A nanobody against a retrotransposon gag domain-containing protein

A glutamate stood on a helix among leucines and a phenylalanine, a charged group on an otherwise oily surface. It marked the binding site on the target, a retrotransposon gag domain-containing protein from Aphanomyces astaci. All structures and binding effects described here came from computation, and none of these binders was made or assayed.

Target sequence: MTNKEEVEFTHTRANGGKAKKIMRMFTGSGWEAWLVFGLNLFDYTRWMQYQFNDESAMEALHDDIQLLLHGHHLDKYLSSTTNHPNNRNLPYTQQIQLGMAFLTELHCPIGTREILLERLRRLRKRGNQRVAEYSVEFNRWLRKLSILQASEKEQLSTNDQLQIYKSAMPTNFQIEFRKKYGVRVFESIEDVEAAFTTIENDFSFIRGLENVKPNAAPFKPDKAKTKFKEDRKTTTSPYDKQAKRSAKTCGFCESKNYKADNHSQSRHSVC

Starting nanobody: QVQLQESGGGLVQAGGSLRLSCAASGNIRSFYLMGWYRQAPGKEREFVAAITIGGLQIYADSVKGRFTISRDNAKNTVYLQMNSLKPEDTAVYYCASQANNYWGQGTQVTVSS

Co-folded model of the target and the binder:
Amino acid sequence: MTNKEEVEFTHTRANGGKAKKIMRMFTGSGWEAWLVFGLNLFDYTRWMQYQFNDESAMEALHDDIQLLLHGHHLDKYLSSTTNHPNNRNLPYTQQIQLGMAFLTELHCPIGTREILLERLRRLRKRGNQRVAEYSVEFNRWLRKLSILQASEKEQLSTNDQLQIYKSAMPTNFQIEFRKKYGVRVFESIEDVEAAFTTIENDFSFIRGLENVKPNAAPFKPDKAKTKFKEDRKTTTSPYDKQAKRSAKTCGFCESKNYKADNHSQSRHSVC
Amino acid sequence: QVQLQESGGGLVQAGGSLRLSCAASGNIRSFYLMGWYRQAPGKEREFVAAITIGGLQIYADSVKGRFTISRDNAKNTVYLQMNSLKPEDTAVYYCASQANNYWGQGTQVTVSS
Repeated sequence: MTNKEEVEFTHTRANGGKAKKIMRMFTGSGWEAWLVFGLNLFDYTRWMQYQFNDESAMEALHDDIQLLLHGHHLDKYLSSTTNHPNNRNLPYTQQIQLGMAFLTELHCPIGTREILLERLRRLRKRGNQRVAEYSVEFNRWLRKLSILQASEKEQLSTNDQLQIYKSAMPTNFQIEFRKKYGVRVFESIEDVEAAFTTIENDFSFIRGLENVKPNAAPFKPDKAKTKFKEDRKTTTSPYDKQAKRSAKTCGFCESKNYKADNHSQSRHSVC
Repeated sequence: QVQLQESGGGLVQAGGSLRLSCAASGNIRSFYLMGWYRQAPGKEREFVAAITIGGLQIYADSVKGRFTISRDNAKNTVYLQMNSLKPEDTAVYYCASQANNYWGQGTQVTVSS
């Protein structure tokens, strides 16, 4: 099927080199697809180094969002922003906030946050998953929750996050954690992750000893999880980018872009 | 069809407070992003505050820290608590529904020096 739509963005680095990123348009429905889109959009803003207090960066982000939305999603976004007679004069940061809030509300009905909380509380580290990999997954769930946060009282406290994280570890890891750290107070996920990583490594070392044959090679601790990924940041440069829309948009809407009244005329057979 | 009715406007001295209400009537329809707008004499209507059905609040910079928007979904009512009022807050205040493009008739707020 032709459901996959992509936009290529180009960012010119300070040294004149070009970095490219491919983003998927939002063509799905439902709260799960919307939250994934929201995470990808946030990651994109960081990749572009858009600052929320920079009006020209927010204008660029506003344009980028319009390229990533299509059909009725774009119409709804524009109805709160460019096509809204009173909102269109707001700073671009506020226009984006209003447009994205409207779409989040349409895709994430009341109750969605509670569903995410239940799934997060049931999340468990799998046997084939390293502690560090579980932490990446755990943090992605926290970021999904933050898209839906409405007030401070709905925010998960650090203590709640720590309790959920600890309870997700295998029972033997939790037993060792209690033996080693019993009364110690941890103040961050990062510190608890480091503690469980030590426990993970201890279990891997012991298993290595149990599997060594008398004529085997010299023993060696299992440290596979310590491999660093290369961290390449896009350098800050002028917002010189080239974005292209995929072919799924209505031809009339493309030619008239950003006009809600003209979109009512787009009920032609082309749409 | 949805009707929006503002109330709570009036005359208040600078530094005072008022609470506006916006009651919806008709179907229990989509009161998605609900907002307050205001229009001072001789000026264009401007955004004041908005709130989603889930309670996420958005404020214009000119009112941030002084105004609080809230909602009661069981009553289909949106509120605007206005504190530390200034003469420049004098305007007709309108409640609006983003989803259905409905507007109330407005309520006058006058802040005297």

Numbering runs sequentially along each chain, without an antibody scheme. The glutamate was the target's Glu105. The binder's CDR1 and CDR2 lay along that helix, while its framework and CDR3 reached a target loop carrying His84, Asn86 and Asn87. Each mutant was compared with the reference, the best design so far, initially the starting nanobody.

The first mutant carried Y32L in CDR1, where the tyrosine rested against the target's Glu105 and Leu106. Predicted affinity was essentially unchanged, and the reference stayed. Leucine touched the same residues, although hydrogen bonding to Glu105 moved from the backbone of binder Leu33 and Ile53 to Thr52. A sizeable nonpolar side chain apparently sufficed.

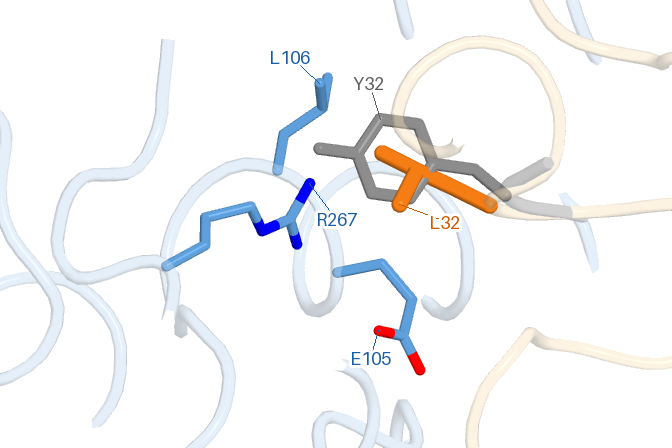
Y32L near target Glu105 and Leu106, with the old binder laid onto the new pose, the old side chain gray, the new one orange and target residues blue. The close-ups each come from a single predicted structure, whose polar contacts are dashed; the text goes by what most predictions agree on, which may be fewer bonds.

F31N and L33H came together in CDR1. Phe31 had no lasting target contact, whereas Leu33 lay against the target's Phe102 and hydrogen-bonded to Glu105 through its backbone. The pair was expected to reduce affinity greatly and was dropped. No reliable binding pose emerged. A polar histidine may have suited the oily surface poorly, but either edit could have been responsible.

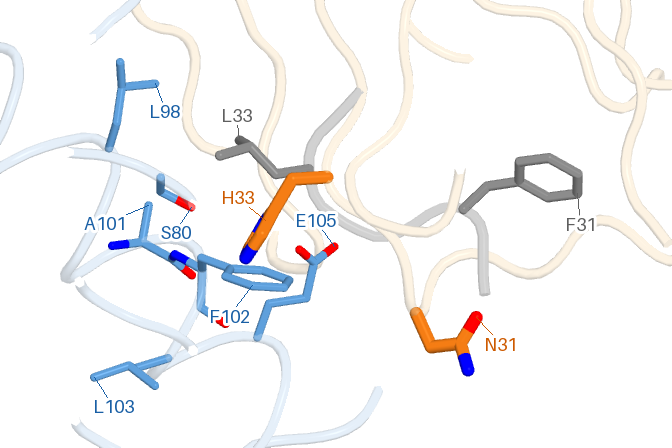
L33H and F31N laid onto the earlier pose, with target Leu98, Phe102 and Glu105.

Another mutant combined Q57T in CDR2 with Q98I in CDR3. Gln57 only grazed the target's Gln97, and Gln98 hydrogen-bonded to the target's His84. These edits were expected to enhance affinity, and both entered the reference. Thr57 brushed target Ala150, Ile98 bonded to His84 through its backbone, and binder Leu56 met target Ala101. Bonds to Glu105 now came from binder Thr52 and Gly54. Isoleucine plausibly suited the nearby nonpolar target residues, though the edits' contributions could not be separated.

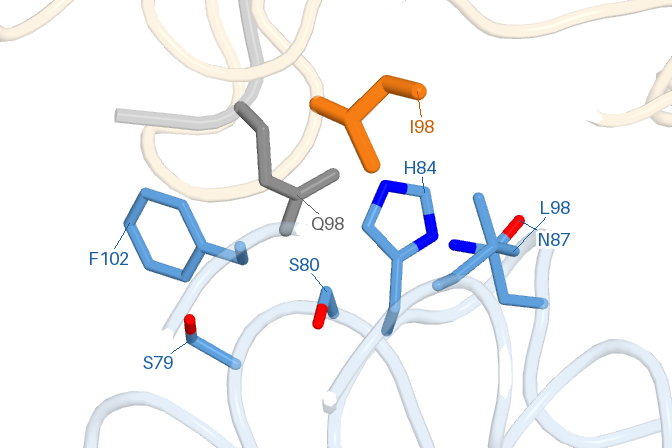
Q98I among target Ser80, His84, Leu98 and Phe102.

L33M was paired with I58Y in CDR2. Leu33 touched the target's Phe102, and Ile58 its Gln97 and Leu98. A large reduction in affinity was expected, so neither was kept. Met33 additionally reached target Leu98 and Tyr58 reached Ala101, but binder Thr52 and Leu56 left Ala101, and Ile98 lost its bond to His84. One or both replacements may have crowded their neighbors.

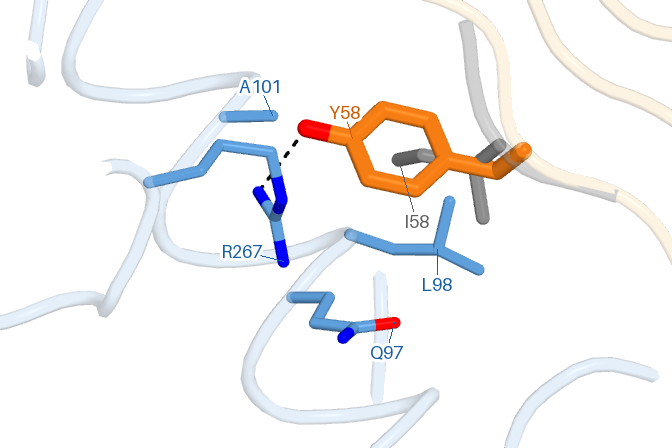
I58Y beside target Gln97, Leu98 and Ala101.

In CDR3, A99S and N101A replaced an alanine resting on the target's Phe102 and an asparagine skimming His84. The mutant was expected to reduce affinity and was set aside. Ser99 still met Phe102, while the binder's new Ala101 made no steady contact. A hydroxyl against the aromatic ring, or the lost amide, might have carried the cost.

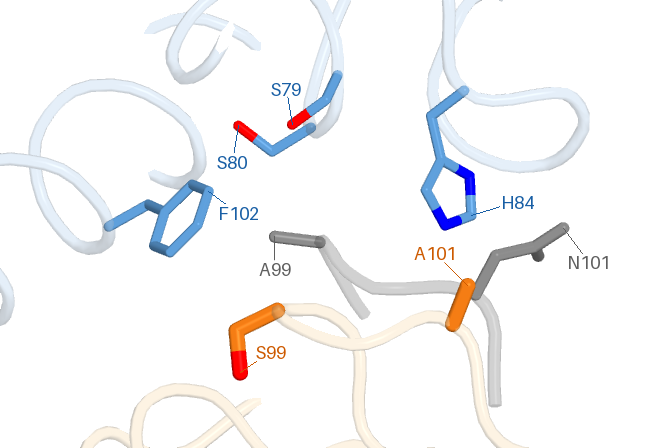
A99S and N101A near target Ser79, His84 and Phe102.

Y32R was tried with N101G. In this reference, Tyr32 covered the target's Phe102, Glu105 and Leu106, and Asn101 lightly touched His84. Lower affinity was expected, and the reference held. Arg32 kept Glu105 and Leu106 but lost Phe102, while Gly101 had no stable partner. Reduced aromatic contact or a looser CDR3 could have explained the result.

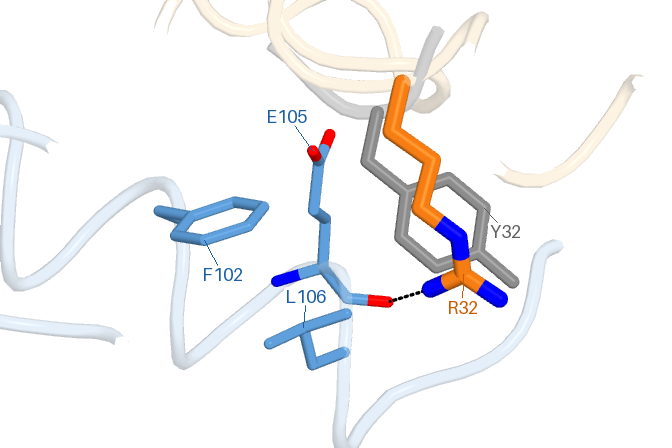
Y32R against target Phe102, Glu105 and Leu106.

T57W put a large ring system where threonine only brushed the target's Ala150. It was expected to reduce affinity and was discarded. Tryptophan formed a hydrogen bond to the Ala150 backbone, so the contacts did not explain the decline.

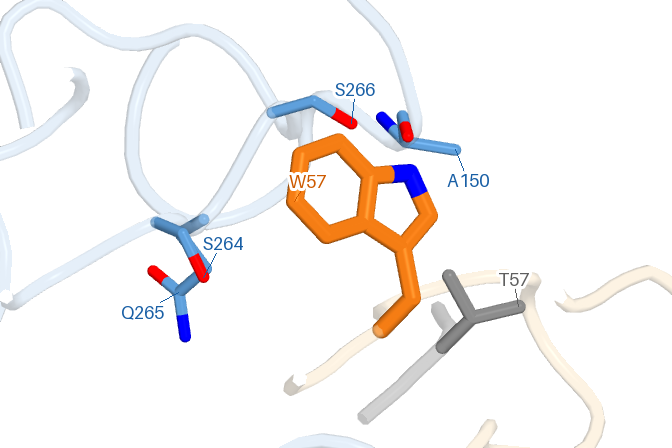
T57W near target Ala150 and Gln265.

I98T changed the binder residue whose backbone bonded to the target's His84. Affinity was expected to fall sharply, and isoleucine stayed. Threonine preserved that bond, which pointed to the side chain itself. Both residues branch at the beta carbon, but threonine is smaller and polar, probably a poorer match beside the target's Leu98.

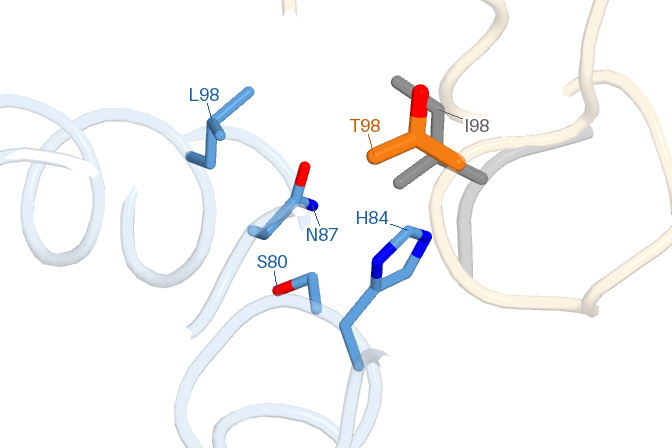
I98T with target Ser80, His84, Asn87 and Leu98.

In CDR2, T52E replaced a threonine that lay against the target's Ala101 and Glu105 and hydrogen-bonded to the latter. This edit was expected to reduce affinity severely and went no further. The mutant had no dependable pose. Most likely, the new carboxylate repelled Glu105 while removing one of its hydrogen-bond donors.

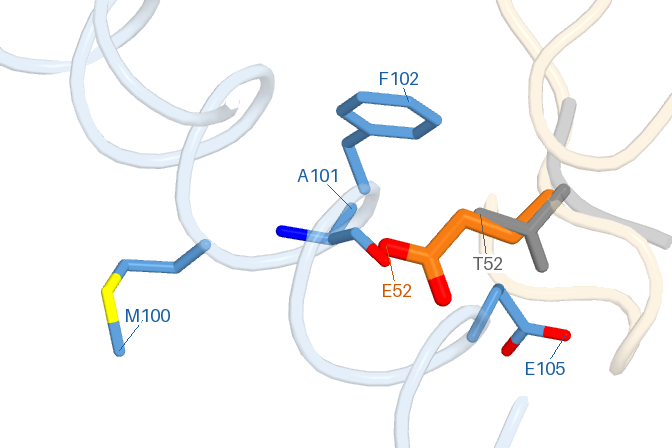
T52E laid onto the earlier pose, beside target Ala101 and Glu105.

G54S added a side chain to a CDR2 glycine whose backbone bonded to the target's Glu105. Enhanced affinity was expected, and this mutant became the reference. Serine now bonded to Glu105 through its side chain. Elsewhere, binder Arg45 gained a bond to target Asn86 and the Ala99 backbone one to Ser79, while Thr52 and Leu56 left target Ala101. A small hydroxyl donor seemed well suited to the carboxylate.

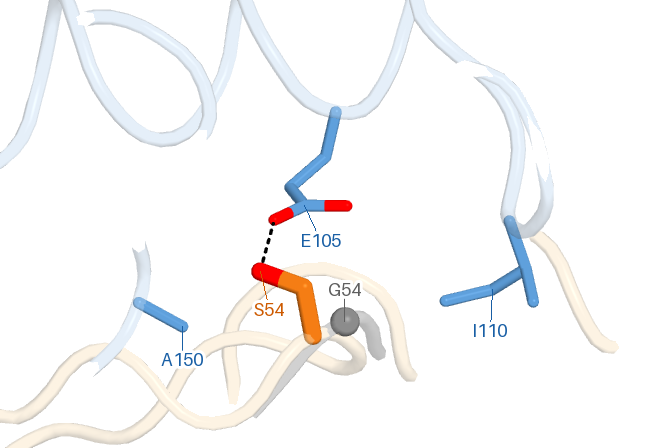
G54S near target Glu105, Ile110 and Ala150.

L33P altered a leucine that by then sat against both Leu98 and Phe102 of the target. It was expected to reduce affinity substantially and was rejected. Proline touched target Ala101 and Phe102 but missed Leu98. Binder Tyr32 also lost Phe102 and Leu106, and Ser54 its bond to Glu105. The short, rigid ring probably underfilled the space and disturbed CDR1.

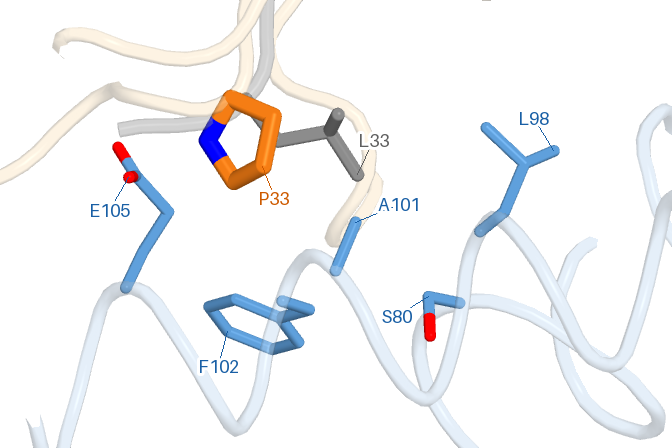
P33, from the L33P edit, with target Leu98, Ala101 and Phe102.

N101Q lengthened a CDR3 asparagine that had no steady target contact in this reference. The edit was expected to enhance affinity and was carried forward. Glutamine hydrogen-bonded to the backbone of the target's Ser79 and Asn83 and leaned on His84. An extra methylene apparently brought the amide within reach of that backbone.

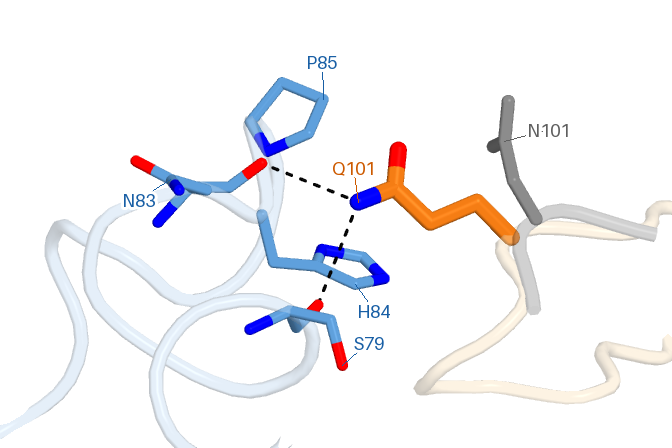
N101Q beside target Ser79, Asn83 and His84.

I98F placed an aromatic ring at the binder position that bonded through its backbone to the target's His84. A steep loss of affinity was expected, leaving the reference in place. Phenylalanine contacted target Ser80 and Leu98, but the His84 bond disappeared, and binder Tyr32 and Leu33 lost nonpolar contacts. The ring seemed too bulky. Together with threonine, it suggested that both size and polarity mattered here.

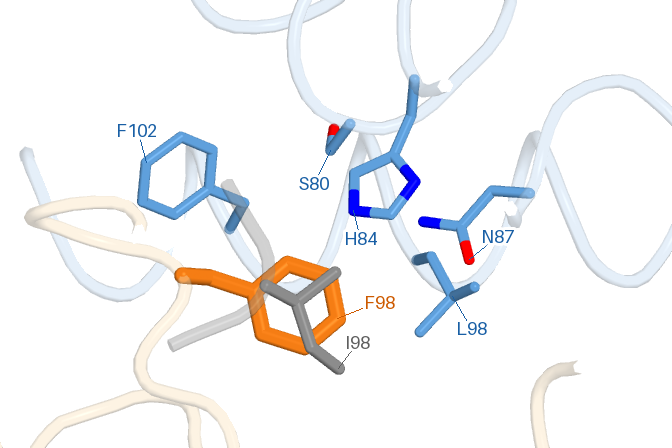
I98F among target Ser80, His84, Leu98 and Phe102.

L56I moved the branch point of a CDR2 leucine lying against the target's Ala150. Reduced affinity was expected, so leucine remained. Isoleucine kept the contact, and binder Ser54 gained a backbone bond to Glu105 while Ala99 lost its bond to Ser79. These changes offered no clear explanation.

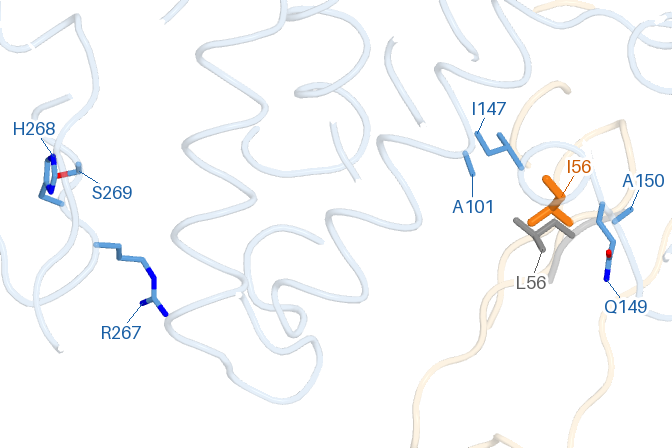
L56I near target Gln149 and Ala150.

L33Y was combined with Y59R in CDR2. Leu33 touched the target's Leu98 and Phe102, and the Tyr59 backbone bonded to its Gln94. The combination was expected to reduce affinity strongly and was not retained. Tyr33 kept Phe102 and bonded to the backbone of target Leu98, but Arg59 only grazed Gln94, and binder Tyr32 lost its hold on the helix. Crowding at position 33 and the missing Gln94 bond were both possible causes.

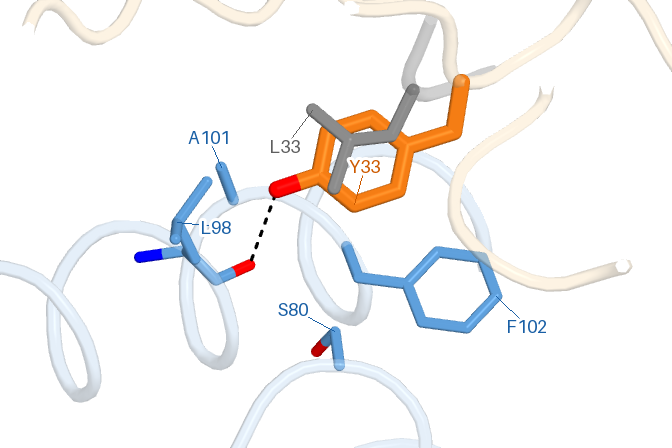
L33Y with target Ser80, Leu98 and Phe102.

L33S exchanged the same leucine, seated on the target's Leu98 and Phe102, for a small polar residue. Affinity was expected to drop a long way, and the edit was abandoned. The pose shifted, with Ser33 bonding to Glu105 through both backbone and side chain. Binder Thr52 lost its own bond to Glu105, and Tyr32 left Phe102 and Leu106. New polar contacts apparently could not replace leucine's nonpolar fit.

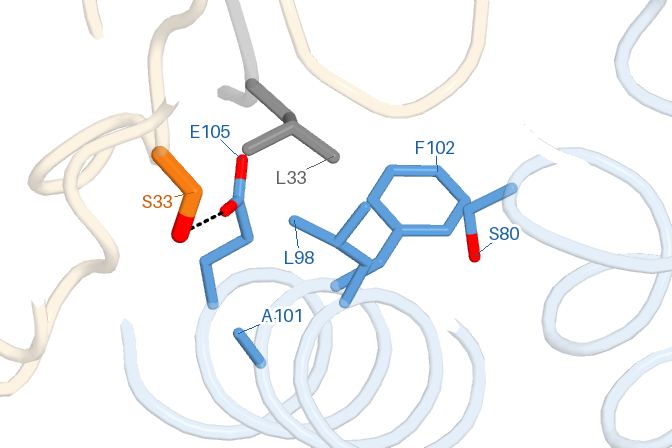
L33S near target Leu98, Phe102 and Glu105.

Y32S removed the ring covering the target's Phe102, Glu105 and Leu106. This was expected to reduce affinity considerably, and tyrosine was kept. Serine only skimmed Phe102 and Glu105, and binder Ala99 lost its bond to Ser79. Since leucine had been tolerated earlier, the position probably needed nonpolar bulk more than a hydroxyl.

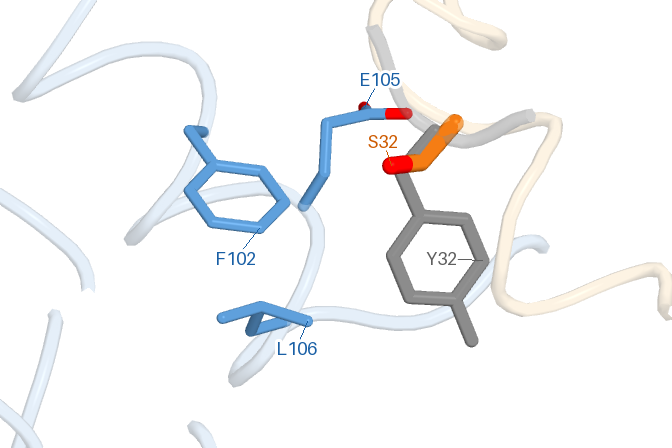
Y32S beside target Phe102, Glu105 and Leu106.

The best design overall was the N101Q mutant, which also carried G54S, Q57T and Q98I. Its predicted affinity was far greater than that of the start, and its interface was modelled with confidence.

Final nanobody: QVQLQESGGGLVQAGGSLRLSCAASGNIRSFYLMGWYRQAPGKEREFVAAITISGLTIYADSVKGRFTISRDNAKNTVYLQMNSLKPEDTAVYYCASIANQYWGQGTQVTVSS

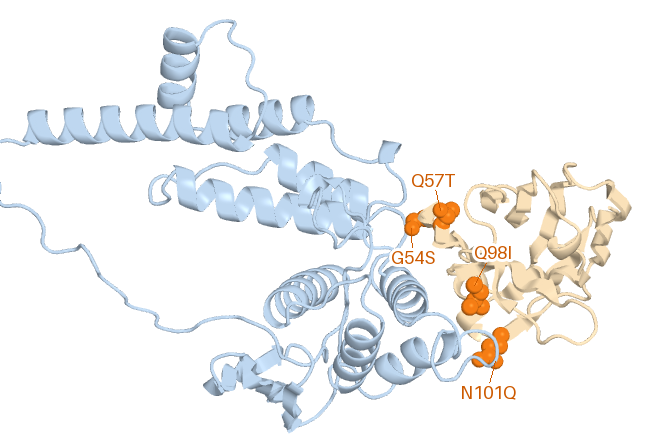
The final complex, with the target pale blue, the binder pale orange and side chains differing from the start as orange spheres.

Against the target's Leu98, Phe102 and Leu106, the predictions favored well-fitted nonpolar side chains: tyrosine at binder position 32, where leucine was also tolerated, and leucine at 33. Around target Glu105 they favored small hydroxyl donors, Thr52 and Ser54. Near target His84 they favored isoleucine at 98 and glutamine at 101, long enough to reach the target backbone. Binder Leu56, Ile58, Tyr59 and Ala99 added further contacts, as did the unedited framework residues Tyr37, Arg45, Phe47 and Trp103.

The predictions disfavored an acid at binder position 52, serine at 32 or 33, proline at 33, a polar or aromatic replacement at 98, tryptophan at 57 and isoleucine at 56. They favored added hydrogen bonds where the nonpolar fit along the target helix was largely preserved, and such bonds did not make up for losing it.